The starting design is a 71-residue minibinder that lays two helices against the phosphocarrier protein HPr from Peptostreptococcaceae.

Target sequence: MLTRQFQIKLDVGLHARPAALFVQTCNRFDSEIILKRDCATVNAKSIIGVMGLGVADGDEIELMIDGSDEAEALETIEQFFEEKMKEK

Starting binder sequence: SRYNFTMEDIDFIVLYLILRLEEEGVEPYPKSAKEILSILLRGIIKYIGSANSPDELAEKVYEYYVEEINQ

A model of the two together, with the target as the first chain:
């Protein structure tokens, strides 16, 4: 199991479009992927869960990945957030 | 309902609708993620009992969402 914390630097937070793209990315992998904000956790492969978490700009989230492809999943998700935080 | 919708079906329909709304330039930006989700889920609740396929439910919920944001 791998864990990683991210501070979100997206003006609209993890809103509809970045949330949908994040969920699609997570669904590429067999590993379980859990997204945590404060005391709440959701399945990162669920758009309803991710959008319901209400991640805003400046929030810190924790990613927990457990499975056979956990290292590849983490690397891909790290790149996803790096790219999204560069967009205008 | 003539179609047995699973939670995975509903989750996929919501994902599809968000991507379609963004692609077609429908205005999700001024509304919070929770507000957008609330409208979509209300549409699902309204039409899930009469829809005969995931495609039919998605179309009805799309039209519902567009009507809601234009009021």

On the binder's first helix, Asp11 hydrogen-bonds to the target's Ser46 and the backbone of Ile47 and Ile48. The binder's Val14, Leu15, Ile18 and Leu19 cover a nonpolar patch formed by the target's Ala16, Ala20, Ile47, Ile48 and Met51, while binder Glu22 forms a salt bridge with target Arg17. The following loop and second helix meet the target at His15, Ile48, Met51 and Gly52.

All structures and outcomes here are computed rather than measured, each effect coming from a comparison of modelled interfaces. Every variant changes the binder and is judged against the reference, the best design so far.

## Variant 1: positions 11 and 15

Valine in place of both Asp11 and Leu15 is predicted to be severely damaging. No reliable pose emerges. A valine side chain cannot supply aspartate's hydrogen bonds and has less reach than leucine toward the target's Ala20 and Ile47, so either change could be responsible.

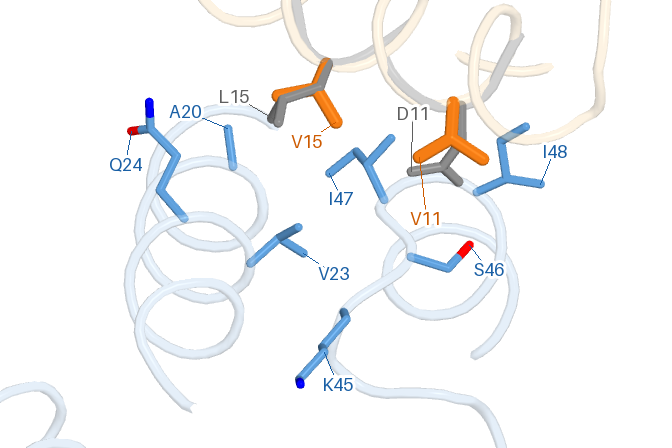
Valines 11 and 15 are overlaid on the reference pose near target Ala20, Ser46 and Ile47, with old side chains gray, new ones orange and target residues blue. The close-ups each come from a single predicted structure, whose polar contacts are dashed; the text goes by what most predictions agree on, which may be fewer bonds.

## Variant 2: positions 10 and 11

With serine in place of Ile10 and tryptophan in place of Asp11, the predicted damage is large. The binder cannot be placed with confidence. Since Ile10 only grazes the target's Ile48, exchanging a small hydrogen-bond acceptor for a bulky ring at position 11 is the likelier cause.

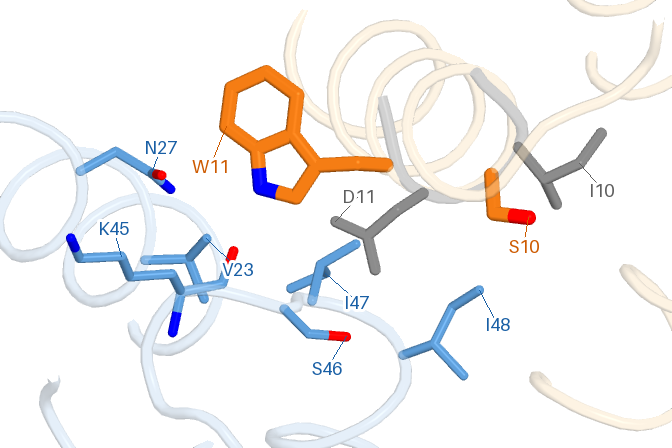
Ser10 and Trp11 are laid onto the reference pose beside target Ser46, Ile47 and Ile48.

## Variant 3: positions 22 and 34

Isoleucine in place of Glu22, with glutamate in place of Lys34, is predicted to be tolerated, with no real gain. Ile22 still rests against the target's Arg17, without the salt bridge. Position 34 loses contact with target Gly52, as does binder Ile36 with target Met51. These interactions appear dispensable in this setting, and the reference stays unchanged.

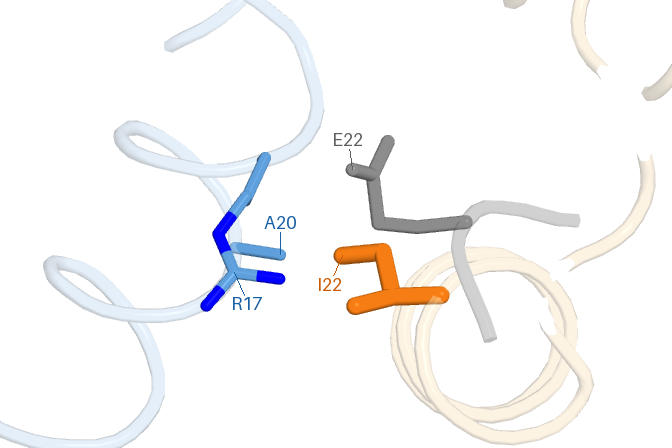
Isoleucine replaces Glu22 near target Arg17 and Ala20.

## Variant 4: positions 18 and 22

Glutamine in place of Ile18 and tryptophan in place of Glu22 are together predicted to be highly damaging. The pose becomes uncertain. Ile18 normally covers the target's Ala16 and Met51, where a polar amide may be poorly accommodated, while tryptophan may be too bulky beside target Arg17.

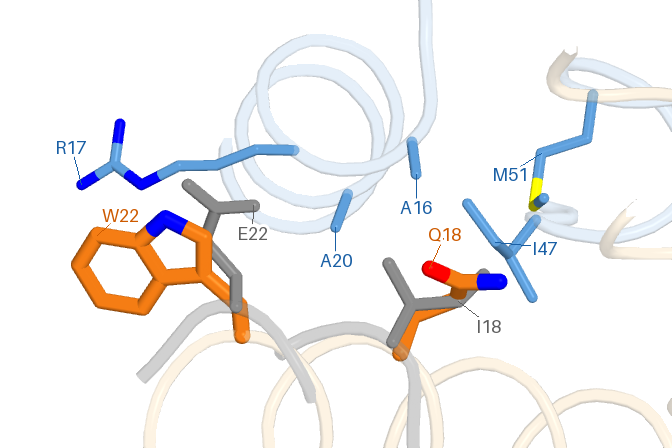
The new Gln18 and Trp22 appear with target Ala16, Arg17 and Met51.

## Variant 5: positions 19 and 31

Phenylalanine in place of Leu19, with tyrosine in place of Lys31, is predicted to be advantageous. Leucine touches only the target's Ala20, whereas the ring also reaches Leu21 and Gln24, and binder Ile18 gains contact with target Ala20. Position 31 keeps its backbone hydrogen bond to target His15. Broader coverage of the target helix plausibly explains the gain, although neither change is tested alone. Both pass into the new reference.

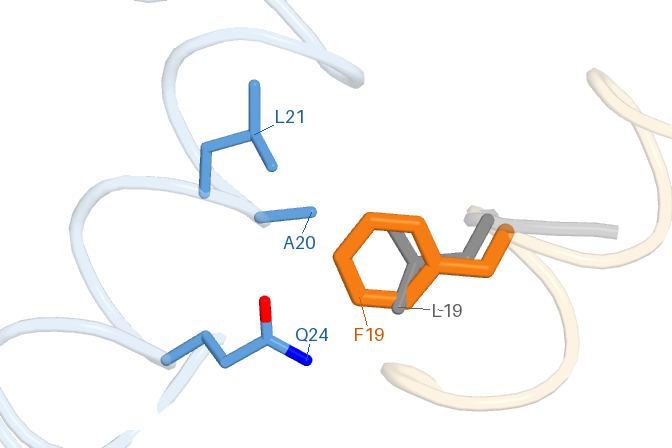
Phenylalanine replaces Leu19 beside target Ala20, Leu21 and Gln24.

## Variant 6: positions 33 and 37

Heavy damage is predicted for aspartate in place of Ala33 with glycine in place of Leu37. Position 33 trades the target's Met51 for Ala16, and glycine gives up nearly all of leucine's contact with target Ile48 and Met51. The binder's Ile36 also leaves that methionine, and Tyr31 loses its hydrogen bond. Uncovering this nonpolar surface probably outweighs the new contacts of binder Ile10 and Asp11 with target Ile48.

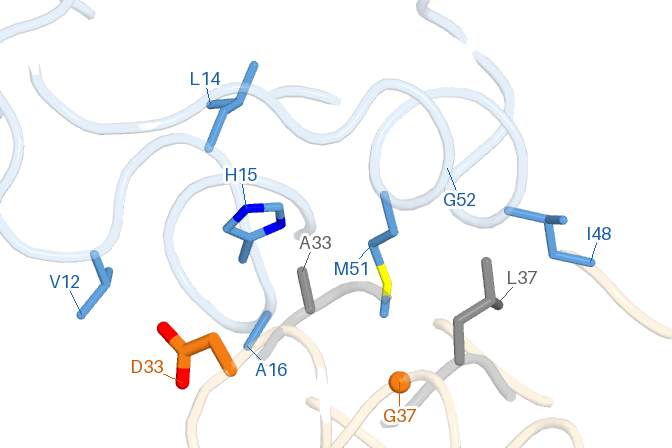
The new Asp33 and Gly37 are shown with target His15, Ala16, Ile48 and Met51.

## Variant 7: positions 10 and 22

Glycine in place of Ile10, combined with arginine in place of Glu22, is predicted to be very damaging. No dependable arrangement of the complex results. Arginine would bring a positive charge toward the target's Arg17, and glycine may loosen the binder's first helix.

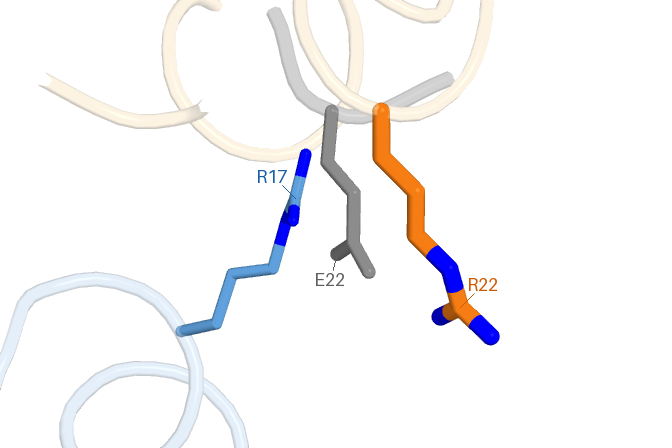
Arginine in place of Glu22 is drawn with target Arg17.

## Variant 8: positions 18 and 36

Valine in place of both Ile18 and Ile36 is predicted to be neutral. Val18 retains the target's Ala16, Ala20 and Met51, Val36 still meets that methionine, and binder Lys34 picks up target Gly52 and Gly54. Slightly smaller nonpolar side chains seem sufficient here, but neither is carried forward.

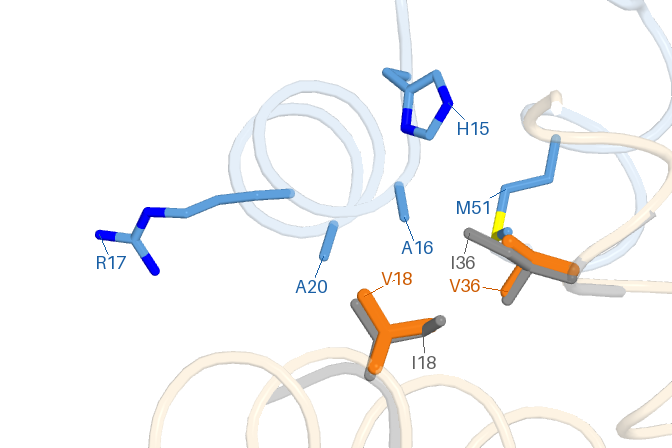
Valines replace Ile18 and Ile36 near target Ala16, Ala20 and Met51.

## Variant 9: positions 33 and 37

For leucine in place of Ala33 and phenylalanine in place of Leu37, the predicted effect is strongly damaging. Phe37 keeps the target's Ile48 and Met51, but position 33 exchanges target His15 for Ala19. Hydrogen bonds disappear between binder Tyr31 and target His15, and between binder Asp11 and the backbone of target Ile48. The added bulk may shift the binder enough to disturb distant contacts.

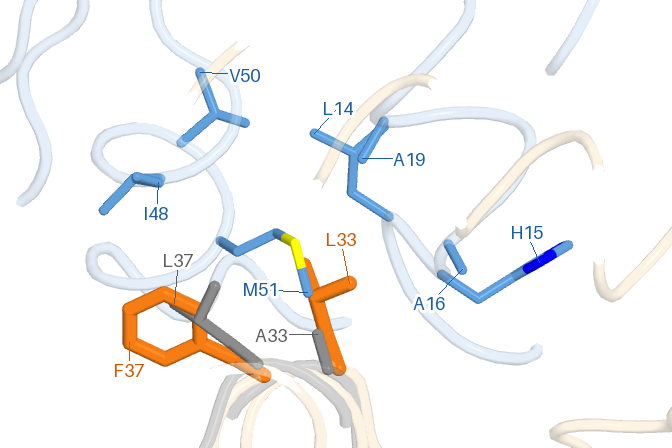
The new Leu33 and Phe37 appear among target His15, Ala19, Ile48 and Met51.

## Variant 10: positions 9 and 22

Glutamate in place of Asp9 and aspartate in place of Glu22 make a pair predicted to be advantageous. The contacts do not explain why: position 9 has no stable target partner before or after, and Asp22 keeps the packing and salt bridge with target Arg17. This variant becomes the reference, with both changes retained.

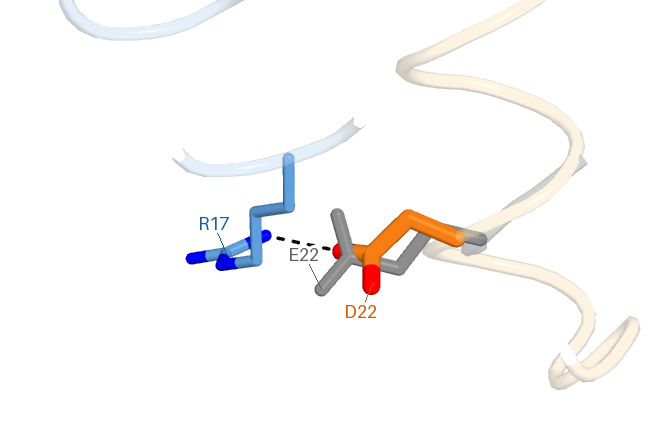
Aspartate replaces Glu22 beside target Arg17.

## Variant 11: positions 11 and 33

Tyrosine in place of Asp11, with leucine in place of Ala33, is predicted to be severely damaging. The binder finds no trustworthy placement. In the reference, Ala33 nestles against the target's His15 and Met51, and its backbone hydrogen-bonds to that histidine. Leucine may crowd this site, while tyrosine is unlikely to reproduce aspartate's bonds around target Ser46.

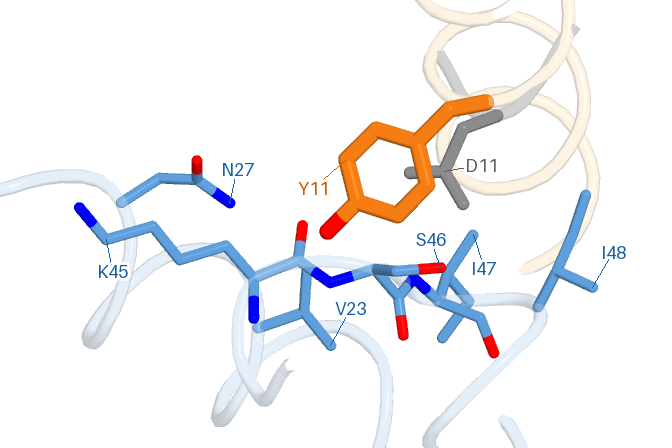
Tyrosine in place of Asp11 is overlaid on the reference pose near target Ser46, Ile47 and Ile48.

## Variant 12: positions 34 and 36

Arginine in place of Lys34 and valine in place of Ile36 are predicted to be tolerated, leaving the design about level. Arginine adds hydrogen bonds to the backbone of the target's Gly52 and Leu53 but, like lysine, holds a positive charge near target Arg37. Val36 maintains contact with target Met51. Extra hydrogen bonds need not improve an interface, and the reference stands.

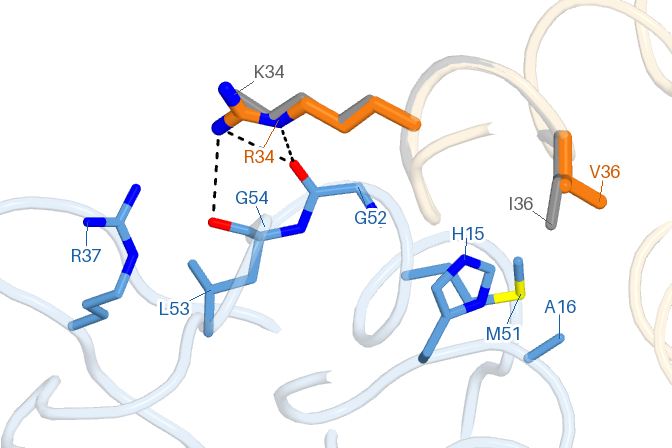
The new Arg34 and Val36 are shown with target Arg37, Met51, Gly52 and Leu53.

## Variant 13: positions 22 and 33

With glutamine in place of Asp22 and lysine in place of Ala33, the predicted damage is severe. The pose is too uncertain to interpret. Glutamine removes the charge that pairs with the target's Arg17, and a long, charged lysine probably fits poorly where alanine meets target His15 and Met51.

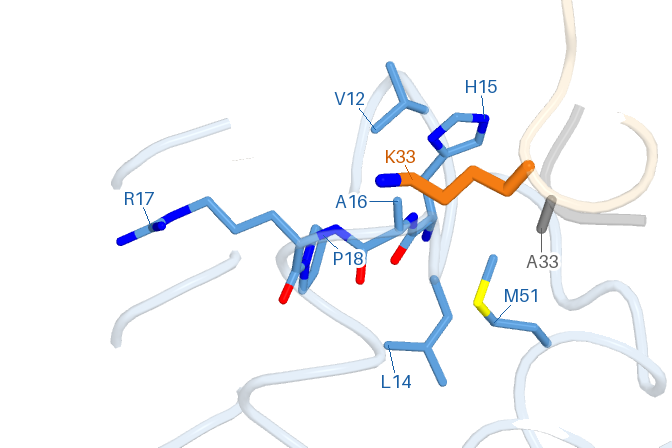
Lysine in place of Ala33 is laid onto the reference pose among target His15, Ala16 and Met51.

## Variant 14: positions 22 and 33

Asparagine in place of Asp22, with tyrosine in place of Ala33, is predicted to be highly damaging. Asn22 touches the target's Arg17 without a salt bridge. Tyr33 hydrogen-bonds to the backbone of target His15 and reaches Ala16 and Ala19, but leaves Met51. The binder's Pro28 also loses its contact with target His15, suggesting that the ring displaces the loop.

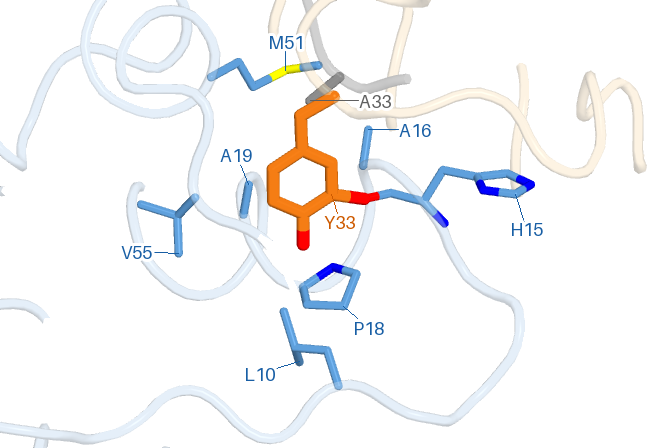
Tyrosine replaces Ala33 near target His15, Ala16, Ala19 and Met51.

## Variant 15: positions 11 and 33

Methionine in place of Asp11 and aspartate in place of Ala33 are predicted to do great damage. No convincing pose is found. Methionine is a poor substitute for a carboxylate as a hydrogen-bond acceptor, and Asp33 would set a charge beside the target's nonpolar Met51. Both may contribute.

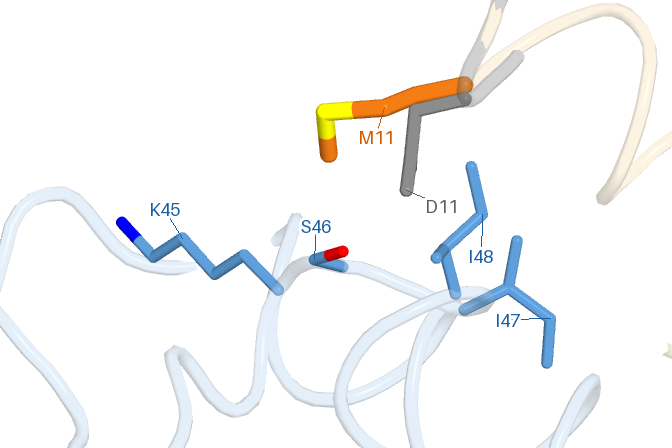
Methionine in place of Asp11 is superimposed on the reference pose by target Ser46, Ile47 and Ile48.

## Variant 16: positions 11 and 28

Histidine in place of Asp11, with threonine in place of Pro28, is predicted to be strongly damaging. His11 lies against the target's Ser46 and Ile47 but makes none of aspartate's hydrogen bonds, which suggests that filling the site is not enough. Thr28 only brushes target His15, so weaker loop packing may share the blame.

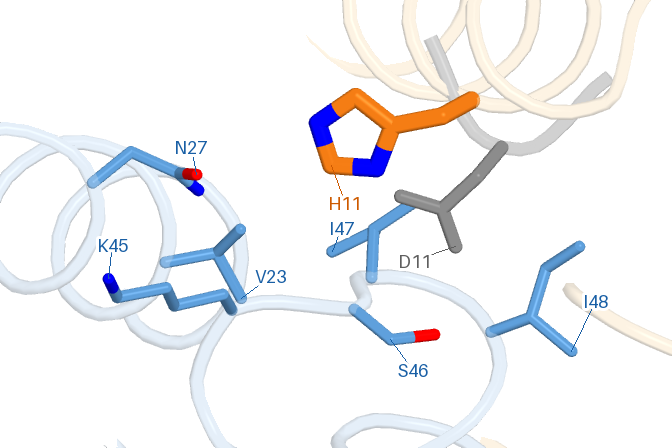
Histidine replaces Asp11 beside target Ser46, Ile47 and Ile48.

## Variant 17: positions 32 and 33

Histidine in place of Ser32 and tyrosine in place of Ala33 are predicted to be damaging. Position 32 loses its faint contact with the target's His15. Tyr33 still touches that histidine but gives up the backbone hydrogen bond and target Met51. The binder's Pro28 and Tyr31 also let go of target His15, and binder Ile18 trades target Ala20 for Ile47. The setback is smaller than in variant 14, which shares Tyr33, hinting that Asn22 adds a cost there or that His32 compensates here.

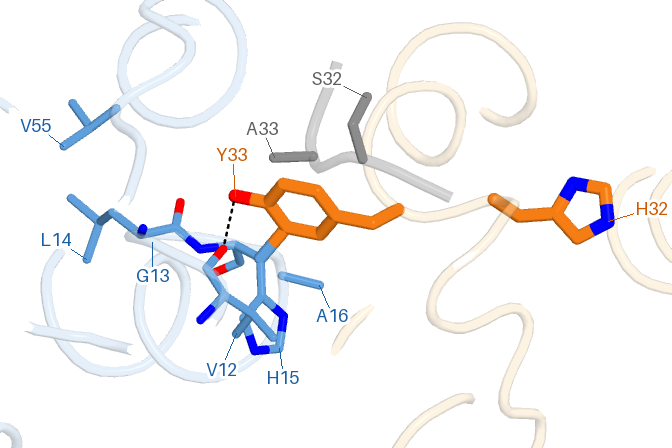
His32 and Tyr33 appear near target Val12, His15 and Ala16, with the reference binder laid onto the new pose.

## Variant 18: positions 34 and 37

For isoleucine in place of Lys34 with histidine in place of Leu37, the predicted effect is very damaging. Ile34 has no lasting target contact. His37 keeps the target's Met51 but swaps packing against Ile48 for a hydrogen bond to its backbone. Binder Pro28 and Ala33 lose target His15 and Met51, respectively. Because variant 3 tolerates lost contact at position 34, the polar ring at 37 is the likelier cause.

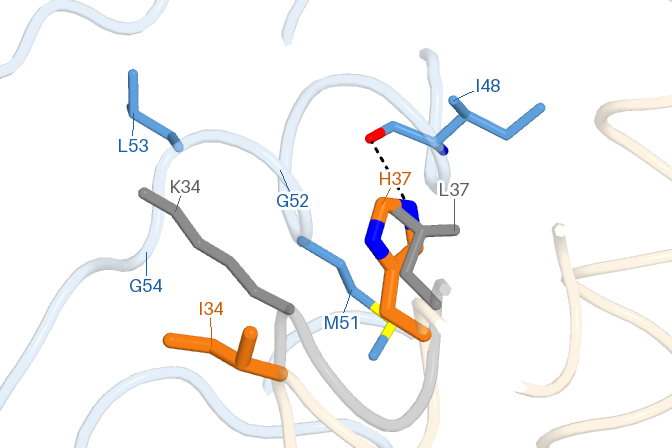
The new Ile34 and His37 are drawn with target Ile48, Met51, Gly52 and Gly54.

## The resulting design

The best design overall is variant 10, which carries Glu9, Phe19, Asp22 and Tyr31. It is predicted to be far better than the start, with a confidently modelled interface.

Final binder sequence: SRYNFTMEEIDFIVLYLIFRLDEEGVEPYPYSAKEILSILLRGIIKYIGSANSPDELAEKVYEYYVEEINQ

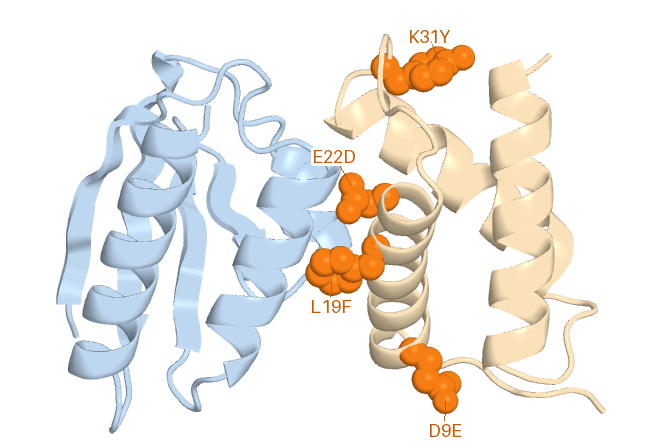
The whole final complex shows the target in pale blue and the binder in pale orange, with side chains that differ from the start as orange spheres.

## What this target wants

Since changes always come in pairs, preferences at single positions remain inferences. The predictions favor aspartate at binder position 11, hydrogen-bonded to the target's Ser46 and the backbone of Ile47 and Ile48. Every variant replacing it fares much worse. They also favor nonpolar side chains at binder positions 14, 15, 18, 36 and 37, covering the target's Ala16, Ala20, Ile47, Ile48 and Met51. Valine suffices at 18 and 36, whereas variants with glycine, phenylalanine or histidine in place of Leu37 all suffer.

The favored design extends this patch with phenylalanine at 19, reaching the target's Leu21 and Gln24, and sets aspartate at 22 against target Arg17, although that salt bridge is not indispensable in every setting. Alanine at binder position 33 appears to let the loop, including Pro28 and the backbone of Tyr31, lie close to target His15. Binder position 34 seems more permissive.

The predictions argue against removing the carboxylate at 11, adding bulk or charge at 33, putting polar groups at 18 or 37, and facing the target's Arg17 with a large ring or another positive charge.